# A minibinder against the strands of a Bacteroidota glycosidase

An arginine on one strand of the target, a Bacteroidota glycosidase, sits where a glutamate, a tyrosine and a glutamine of the starting 93-residue minibinder converge. All structures and binding changes described here come from computer prediction, not laboratory measurement.

Target: MNWSQAINASLSETENHFIFHGAVNCFTYLGKEIVHRRKIVKTKNKPEWVVEDEMLHMPEGMTMRQLWHSPNEKVRFFSPFIEPKTKKGWRLLYYGVKEPTLQTEFCSSDHKVETTIAVL

Starting binder: SEAERERRLALRAGFIEEIEVSDDGKPPARGYAYYAARALALLADLPRMSEKRKKKAAKVMALQQELGARADERDRERARRFVQREAEEILDE

This is the structural model for those sequences.
Amino acid sequence: MNWSQAINASLSETENHFIFHGAVNCFTYLGKEIVHRRKIVKTKNKPEWVVEDEMLHMPEGMTMRQLWHSPNEKVRFFSPFIEPKTKKGWRLLYYGVKEPTLQTEFCSSDHKVETTIAVL
Amino acid sequence: SEAERERRLALRAGFIEEIEVSDDGKPPARGYAYYAARALALLADLPRMSEKRKKKAAKVMALQQELGARADERDRERARRFVQREAEEILDE
């Protein structure tokens, strides 16, 4: 596989967290150099992660949606900055096969979403 | 161990993240999706990993993120399978 589009990735640690940073060029068919910047913070000794997605250089009139598909309610998604929309839906496992899922959507017009994930 | 428990919980949750963009009054541009549960499981499992394995885990997480940047559906599917296999190898060690 050709992985030439990754910009940088790093993994670091603090006293109470593990931290992943990554960035990739994406949505290039829109004719822009849009960058998806991602930060994931794992809280040590707790089944809790904070995922931050940001789209740099995205045209101002566009919105970003972060959608989470989960098979049950044992995983919770919430954000301190954005009220989610939730609904029942389907996800595709592979060609022609669907599975019911719960969908949690965070929509952002400023192109940044921070979501806390907790497994119960 | 706690790390192993948290890894198992993340894997069993099986959730997927999808990112979409849209313009007002137009259908969404092509989104991309990846199996986020494995990336989060890798982070939960870090206390069990050697430094070499941690570096590989960071690469696998970056590759998972890169899946959405690919325009070709067949290429994206091949990359997804590769990343999934690499993540499973790390988590099984």
């Amino acid at each position: 596989m050709n992985w030439s589009q990754a910009i940088n990735a790093s993994l670091s640690e603090t006293e109470n967290h593990f931290i992943f940073h990554g960035a990739v060029n994406c949505f290039t068919y829109l004719g822009k150099e849009i960058v998806h910047r991602r930060k994931i913070v794992k809280t040590k000794n707790k089944p809790e992660w904070v995922v931050e997605d940001e789209m740099l250089h995205m045209p101002e009139g566009m919105t970003m949606r972060q959608l989470w598909h989960s098979p049950n309610e044992k995983v919770r998604f919430f954000s301190p900055f954005i009220e989610p929309k939730t609904k029942k839906g389907w996800r595709l496992l592979y060609y022609g096969v669907k599975e019911p899922t719960l969908q949690t959507e965070f929509c952002s017009s400023d192109h940044k979403v921070e979501t806390t994930i907790a497994v119960l | 161990s706690e790390a192993e428990r948290e890894r198992r919980l993340a894997l069993r949750a099986g959730f997927i993240e999808e990112i979409e963009v849209s313009d007002d009054g137009k259908p969404p541009a092509r989104g991309y999706a990846y199996y986020a549960a494995r990336a989060l499981a890798l982070l939960a499992d870090l206390p069990r990993m050697s430094e070499k394995r941690k570096k590989k885990a960071a690469k696998v997480m970056a590759l998972q993120q890169e899946l959405g940047a690919r325009a070709d559906e067949r290429d994206r599917e091949r990359a997804r399978r590769f990343v999934q296999r690499e993540a499973e190898e790390i988590l099984d060690e």

That arginine is R38. Nearby, binder strand 1 pairs with the target strand spanning T63 to H69, while the binder's helices reach target W49, F20 and W3. Each step makes substitutions in the baseline, the best design so far.

## Strand 1 and its surroundings

Step 1 combines E17→Y, V21→L and L40→I, and predicted binding is much weaker. On strand 1, tyrosine replaces a salt bridge to target R38 with hydrogen bonds to R38 and D53, while L21 stays among hydrophobic neighbors. On helix 2, the isoleucine loses contact with target I40. Binder Y34 also loses its hydrogen bond to R38, so disruption around the arginine is a plausible cause.

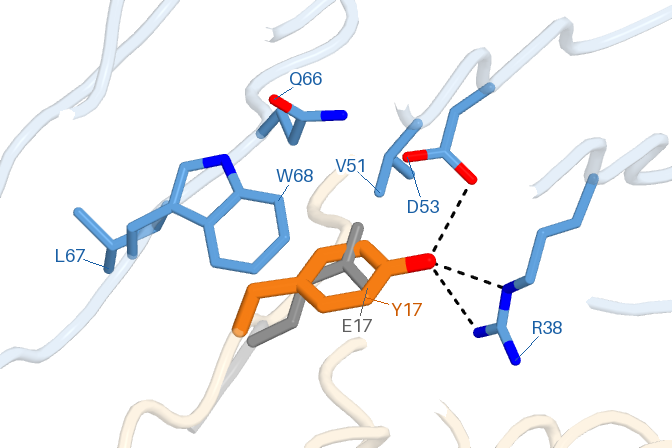
E17→Y beside target R38, D53, Q66 and W68, with the old side chain gray, the new one orange and target residues blue. Only one of the repeated predictions is pictured each time, with dashes for its possible hydrogen bonds; the discussion ignores those that don't recur across predictions.

Step 2, with I16→L, I19→R and R30→Y, is expected to hurt. The binder shifts, and strand 1 loses its backbone pairing with target H69 and its packing on D53. On strand 2, Y30 trades target Y29 for F27, T63 and M64, apparently without compensating.

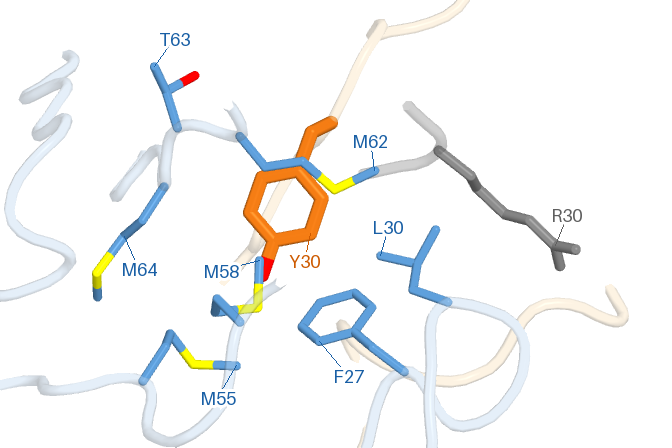
R30→Y near target F27, T63 and M64, with the old binder overlaid on the new pose.

In step 3, I16→P, A36→V and L40→I are strongly disfavored by the calculation. No reliable complex emerges, so there are no new contacts to read. Proline lacks a backbone amide hydrogen and may break the pairing with target H69, while valine might crowd target W68, where the alanine rests.

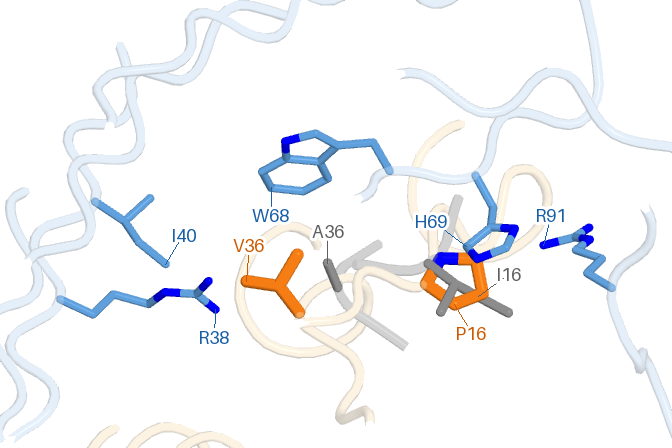
I16→P and A36→V with target W68, H69 and R91.

Step 4 pairs E17→L with Y32→P and is predicted to impair binding severely. Leucine still lies against target R38 but cannot form the salt bridge. Proline gives up the tyrosine's contacts with target F27 and H36 and may distort strand 2, where binder R30 and Y34 both lose hydrogen bonds.

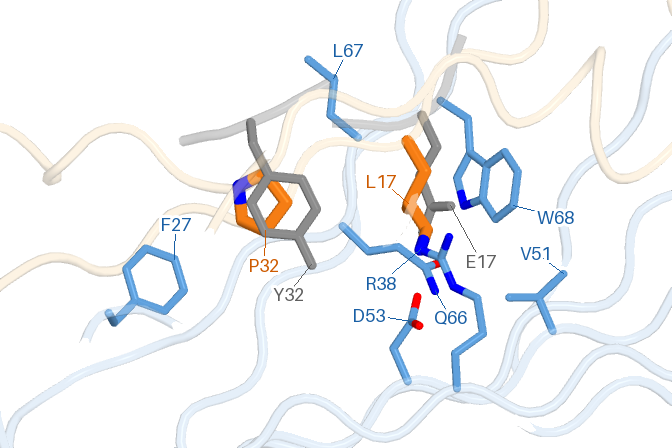
E17→L and Y32→P with target F27, R38, Q66 and W68.

With E20→Y, Y35→W and L63→F in step 5, predicted binding is weaker. Binder Y20 keeps the backbone pairing with target R65 and reaches L67, but removes a negative charge beside the arginine. Neither W35 on strand 2 nor F63 on helix 3 finds a lasting partner, whereas the original leucine rests on target W3.

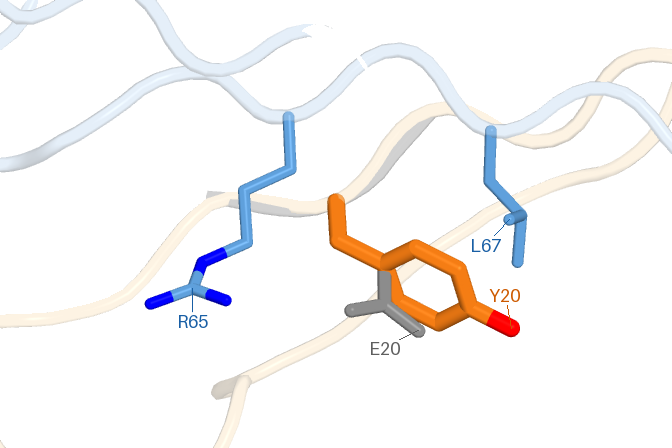
E20→Y beside target R65 and L67.

Step 6 introduces V21→E and D23→T, which are predicted to weaken binding. Threonine preserves the contact with target M62. Glutamate hydrogen-bonds to target Y29 but places a charge among F27, L30 and M58, a greasy patch probably better suited to valine.

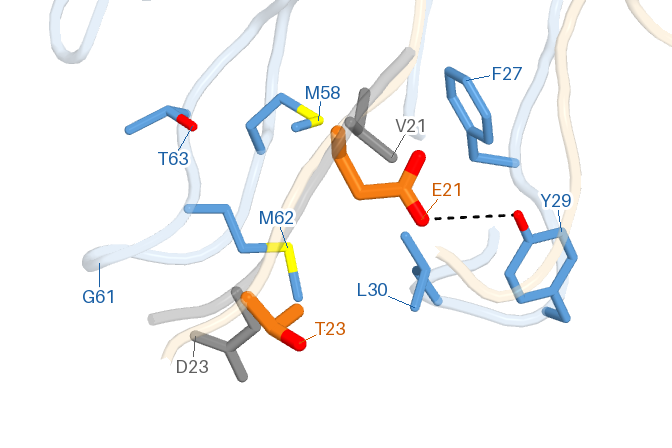
V21→E and D23→T among target F27, Y29, L30, M58 and M62.

Step 7, E20→D with R70→K, is disfavored by the calculation. Aspartate keeps the backbone pairing and forms a salt bridge with target R65, so its contacts do not explain the result. The cost may lie in lost hydrogen bonds, from binder loop residue R70 to the target N2 backbone and from binder S22 to target T63.

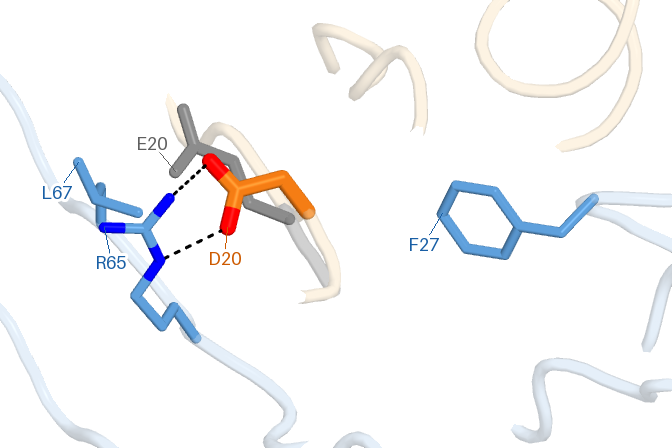
E20→D near target F27, R65 and L67.

Step 8 brings F15→M, E18→D and A62→K, and predicted binding is far weaker. The binder cannot be placed with confidence. In the baseline, its loop residue F15 fills a pocket lined by target W68, V75, F77 and I117, its E18 pairs with target L67, and its A62 lies near target F20. A lysine may fit poorly there, but the substitutions cannot be judged separately.

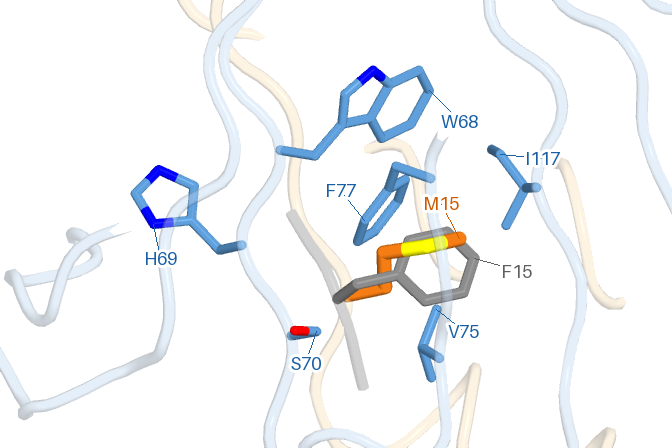
F15→M with target W68, V75, F77 and I117.

## Helix 2 and the binder's strands

In step 9, L43→Y and L63→G are expected to hurt. The binder moves, with Y43 leaving the leucine's place on target I40 and K42, and G63 only grazing target W3. Both substitutions surrender hydrophobic packing, and glycine may also loosen helix 3.

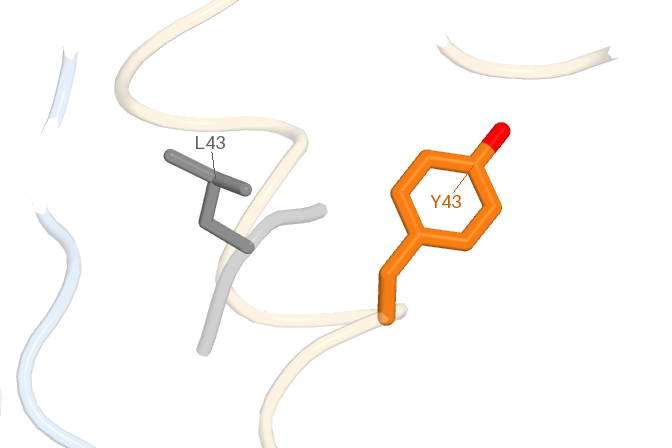
L43→Y, with the old binder overlaid on the new pose.

Step 10 joins Y34→Q to L40→I and is predicted to impair binding. Glutamine retains the hydrogen bond to target R38, though without an aromatic face to lay against it. The isoleucine holds target W49 but again misses target I40. Its branched shape may suit this helix less well, although it is never tested alone.

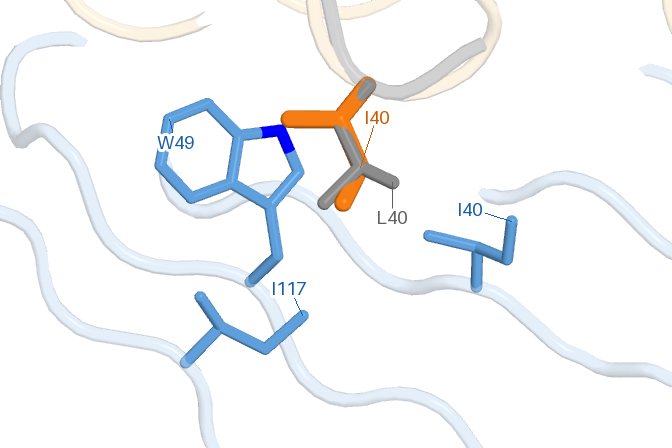
L40→I beside target I40, W49 and I117.

Step 11, S22→P with G31→N, is predicted to weaken binding greatly. Proline loses serine's hydrogen bonds to target T63, including the backbone pairing, and rests on M62 instead. Binder N31 makes no consistent contact. Fraying at this end of strand 1 is a likely explanation.

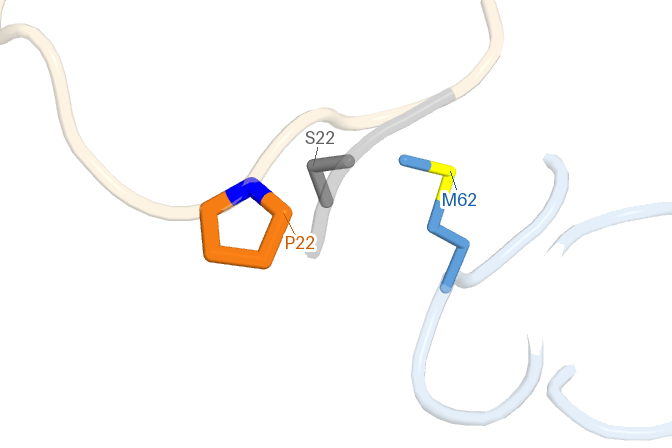
S22→P beside target M62, with the old binder overlaid on the new pose.

## The helices and adjoining loops

Step 12 combines D23→R, A58→M and Q65→L, and predicted binding is stronger. On helix 3, methionine extends alanine's contact with target L11 to A9 and S10. Leucine gives up glutamine's hydrogen bonds to target H36 but lies across G22, A23, V24, H36 and R38. On strand 1, arginine adds a hydrogen bond to the target E60 backbone. Broader nonpolar coverage may be responsible, though no substitution is isolated. All three enter the baseline.

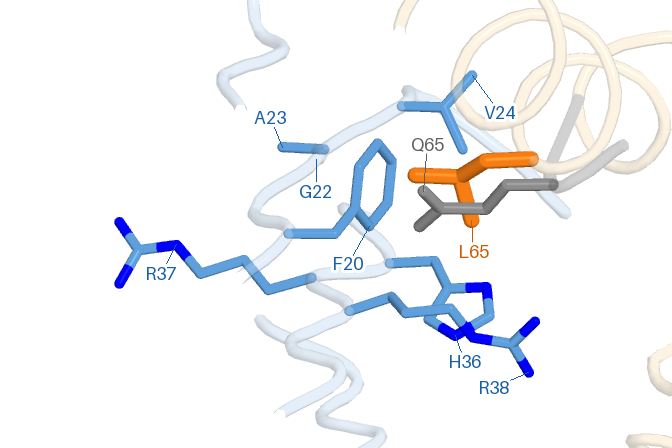
Q65→L against target G22, A23, V24, H36 and R38.

In step 13, A10→I and F15→L are predicted to improve binding. On helix 1, isoleucine offers target W49 a larger nonpolar surface than alanine does. Binder L15 sits against target S70, V75, F77 and I117 without the phenylalanine's contact with W68, so this pocket apparently does not require a ring. Both substitutions are carried forward.

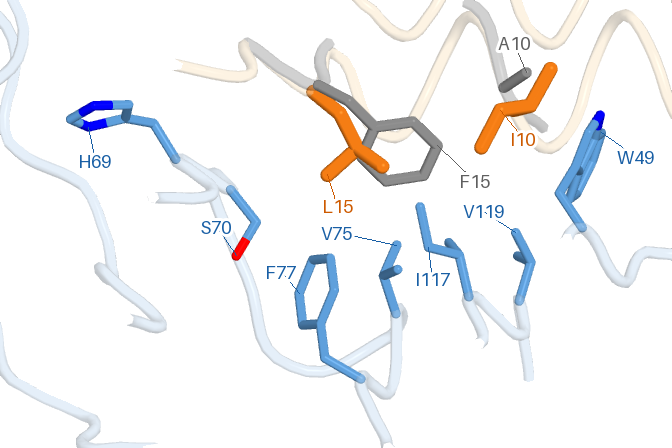
F15→L and A10→I with target W49, V75, F77 and I117.

Step 14, G31→F with A62→I, is expected to hurt relative to this new baseline. The phenylalanine only brushes target F27, while the isoleucine trades target A6 for A9, F20 and G22 through V24. Binder D24 loses its backbone pairing with target G61, and binder Y32 its hydrogen bond to R38, suggesting that the added bulk disturbs the fit elsewhere.

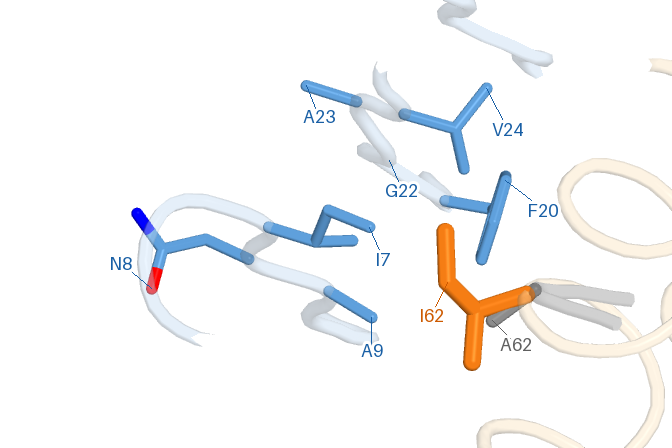
A62→I among target A9, F20, G22, A23 and V24.

Step 15 introduces I16→T and L40→Y, leaving predicted binding essentially unchanged. Threonine keeps the pairing with target H69 and exchanges its packing for a hydrogen bond to R91. Tyrosine retains leucine's contacts, reaches target V51, W68 and I117, and hydrogen-bonds to R38. Gains and losses may cancel, and the baseline stays.

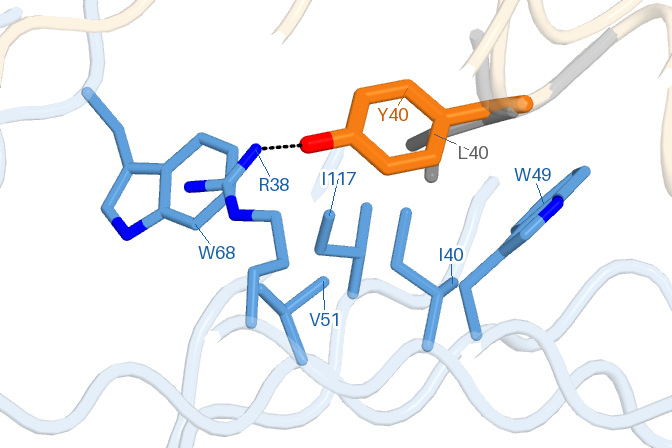
L40→Y among target R38, I40, W49, V51, W68 and I117.

With I10→E and A44→E in step 16, predicted binding is much weaker. Binder E10 leaves target W49 for a hydrogen bond to N72. On helix 2, E44 gains a salt bridge to target K42, but binder E6 loses its own. A charge at a hydrophobic contact probably dislodges helix 1.

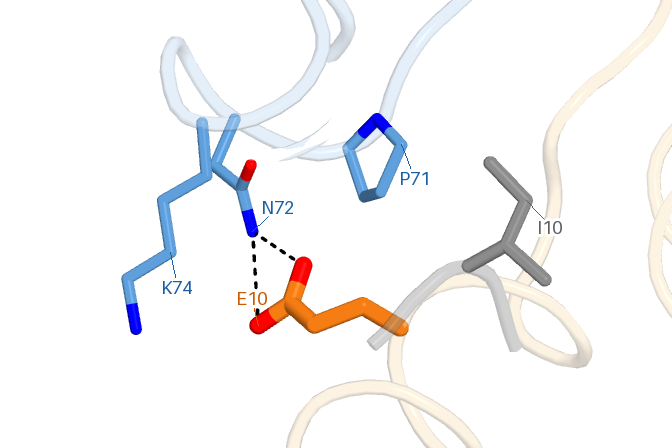
I10→E near target P71, N72 and K74, with the old binder overlaid on the new pose.

Step 17, E18→Y with A71→Y, is disfavored by the calculation. Binder Y18 remains paired with target L67 but swaps a hydrogen bond to H69 for packing. In the loop after helix 3, Y71 reaches target T28 and Y29. Binder Y32 and Y34 both lose hydrogen bonds to target R38, which may outweigh these additions.

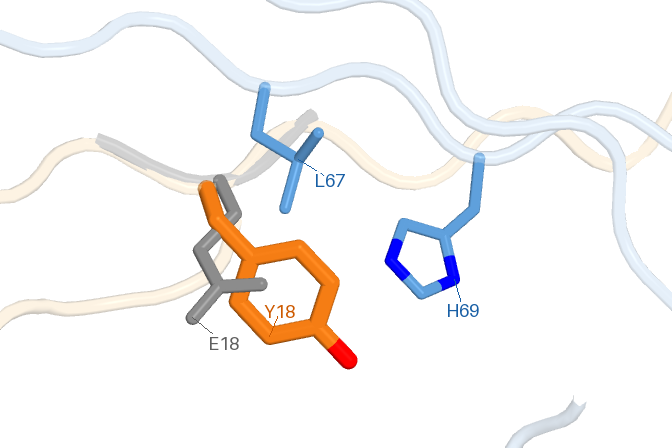
E18→Y beside target L67 and H69.

In step 18, M61→I, G68→N and R70→I are about neutral in the calculation. On helix 3, I61 keeps the contact with target F20, and N68 merely skims the surface. Binder I70 loses arginine's contacts with target N2 and W3, so these seem dispensable or compensated here, which weakens the case for blaming the N2 bond in step 7. None is retained.

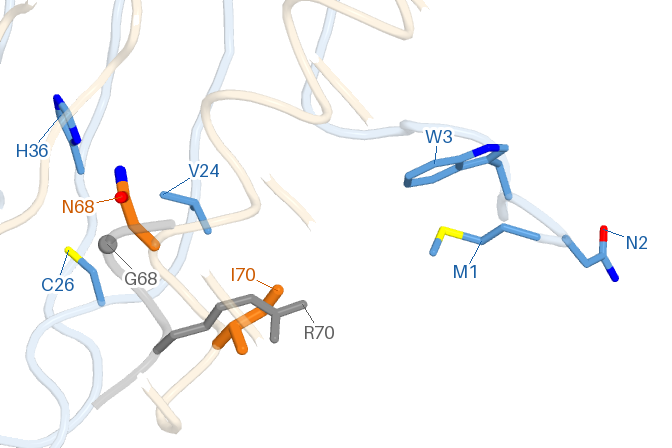
R70→I and G68→N near target N2, W3, V24 and C26.

## The whole interface

The best design is that of step 13, carrying A10→I, F15→L, D23→R, A58→M and Q65→L. Its interface is modelled with confidence, and its predicted binding is much stronger than the starting design's.

Final binder: SEAERERRLILRAGLIEEIEVSRDGKPPARGYAYYAARALALLADLPRMSEKRKKKAMKVMALQLELGARADERDRERARRFVQREAEEILDE

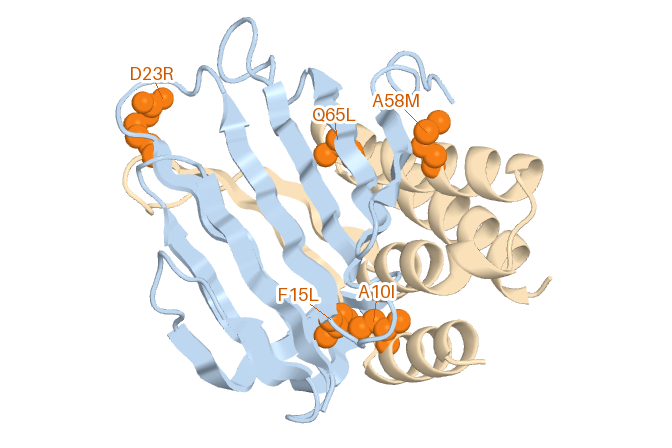
The final complex, with the target pale blue, the binder pale orange and the substituted side chains as orange spheres.

The predictions favor an unbroken strand pairing, joining binder positions 16, 18, 20 and 22 to target H69, L67, R65 and T63. Around target R38, they favor binder E17 for its charge and Y32 and Y34 for their hydrogen bonds.

They also favor nonpolar side chains on either side of this core: binder I10 and L40 on target W49, L15 in the target's V75 and F77 pocket, V21 among the target methionines, and L43 on target I40. Along helix 3, binder M58, L63 and L65 cover target L11, W3 and V24, respectively.

Because the substitutions come in groups, advice on any one position is an inference. On that basis, the predictions argue against proline in the binder's strands, negative charge at positions 10 and 21, and bulk at 62. They favor enlarging hydrophobic contacts where the strand pairing and the bonds around target R38 survive.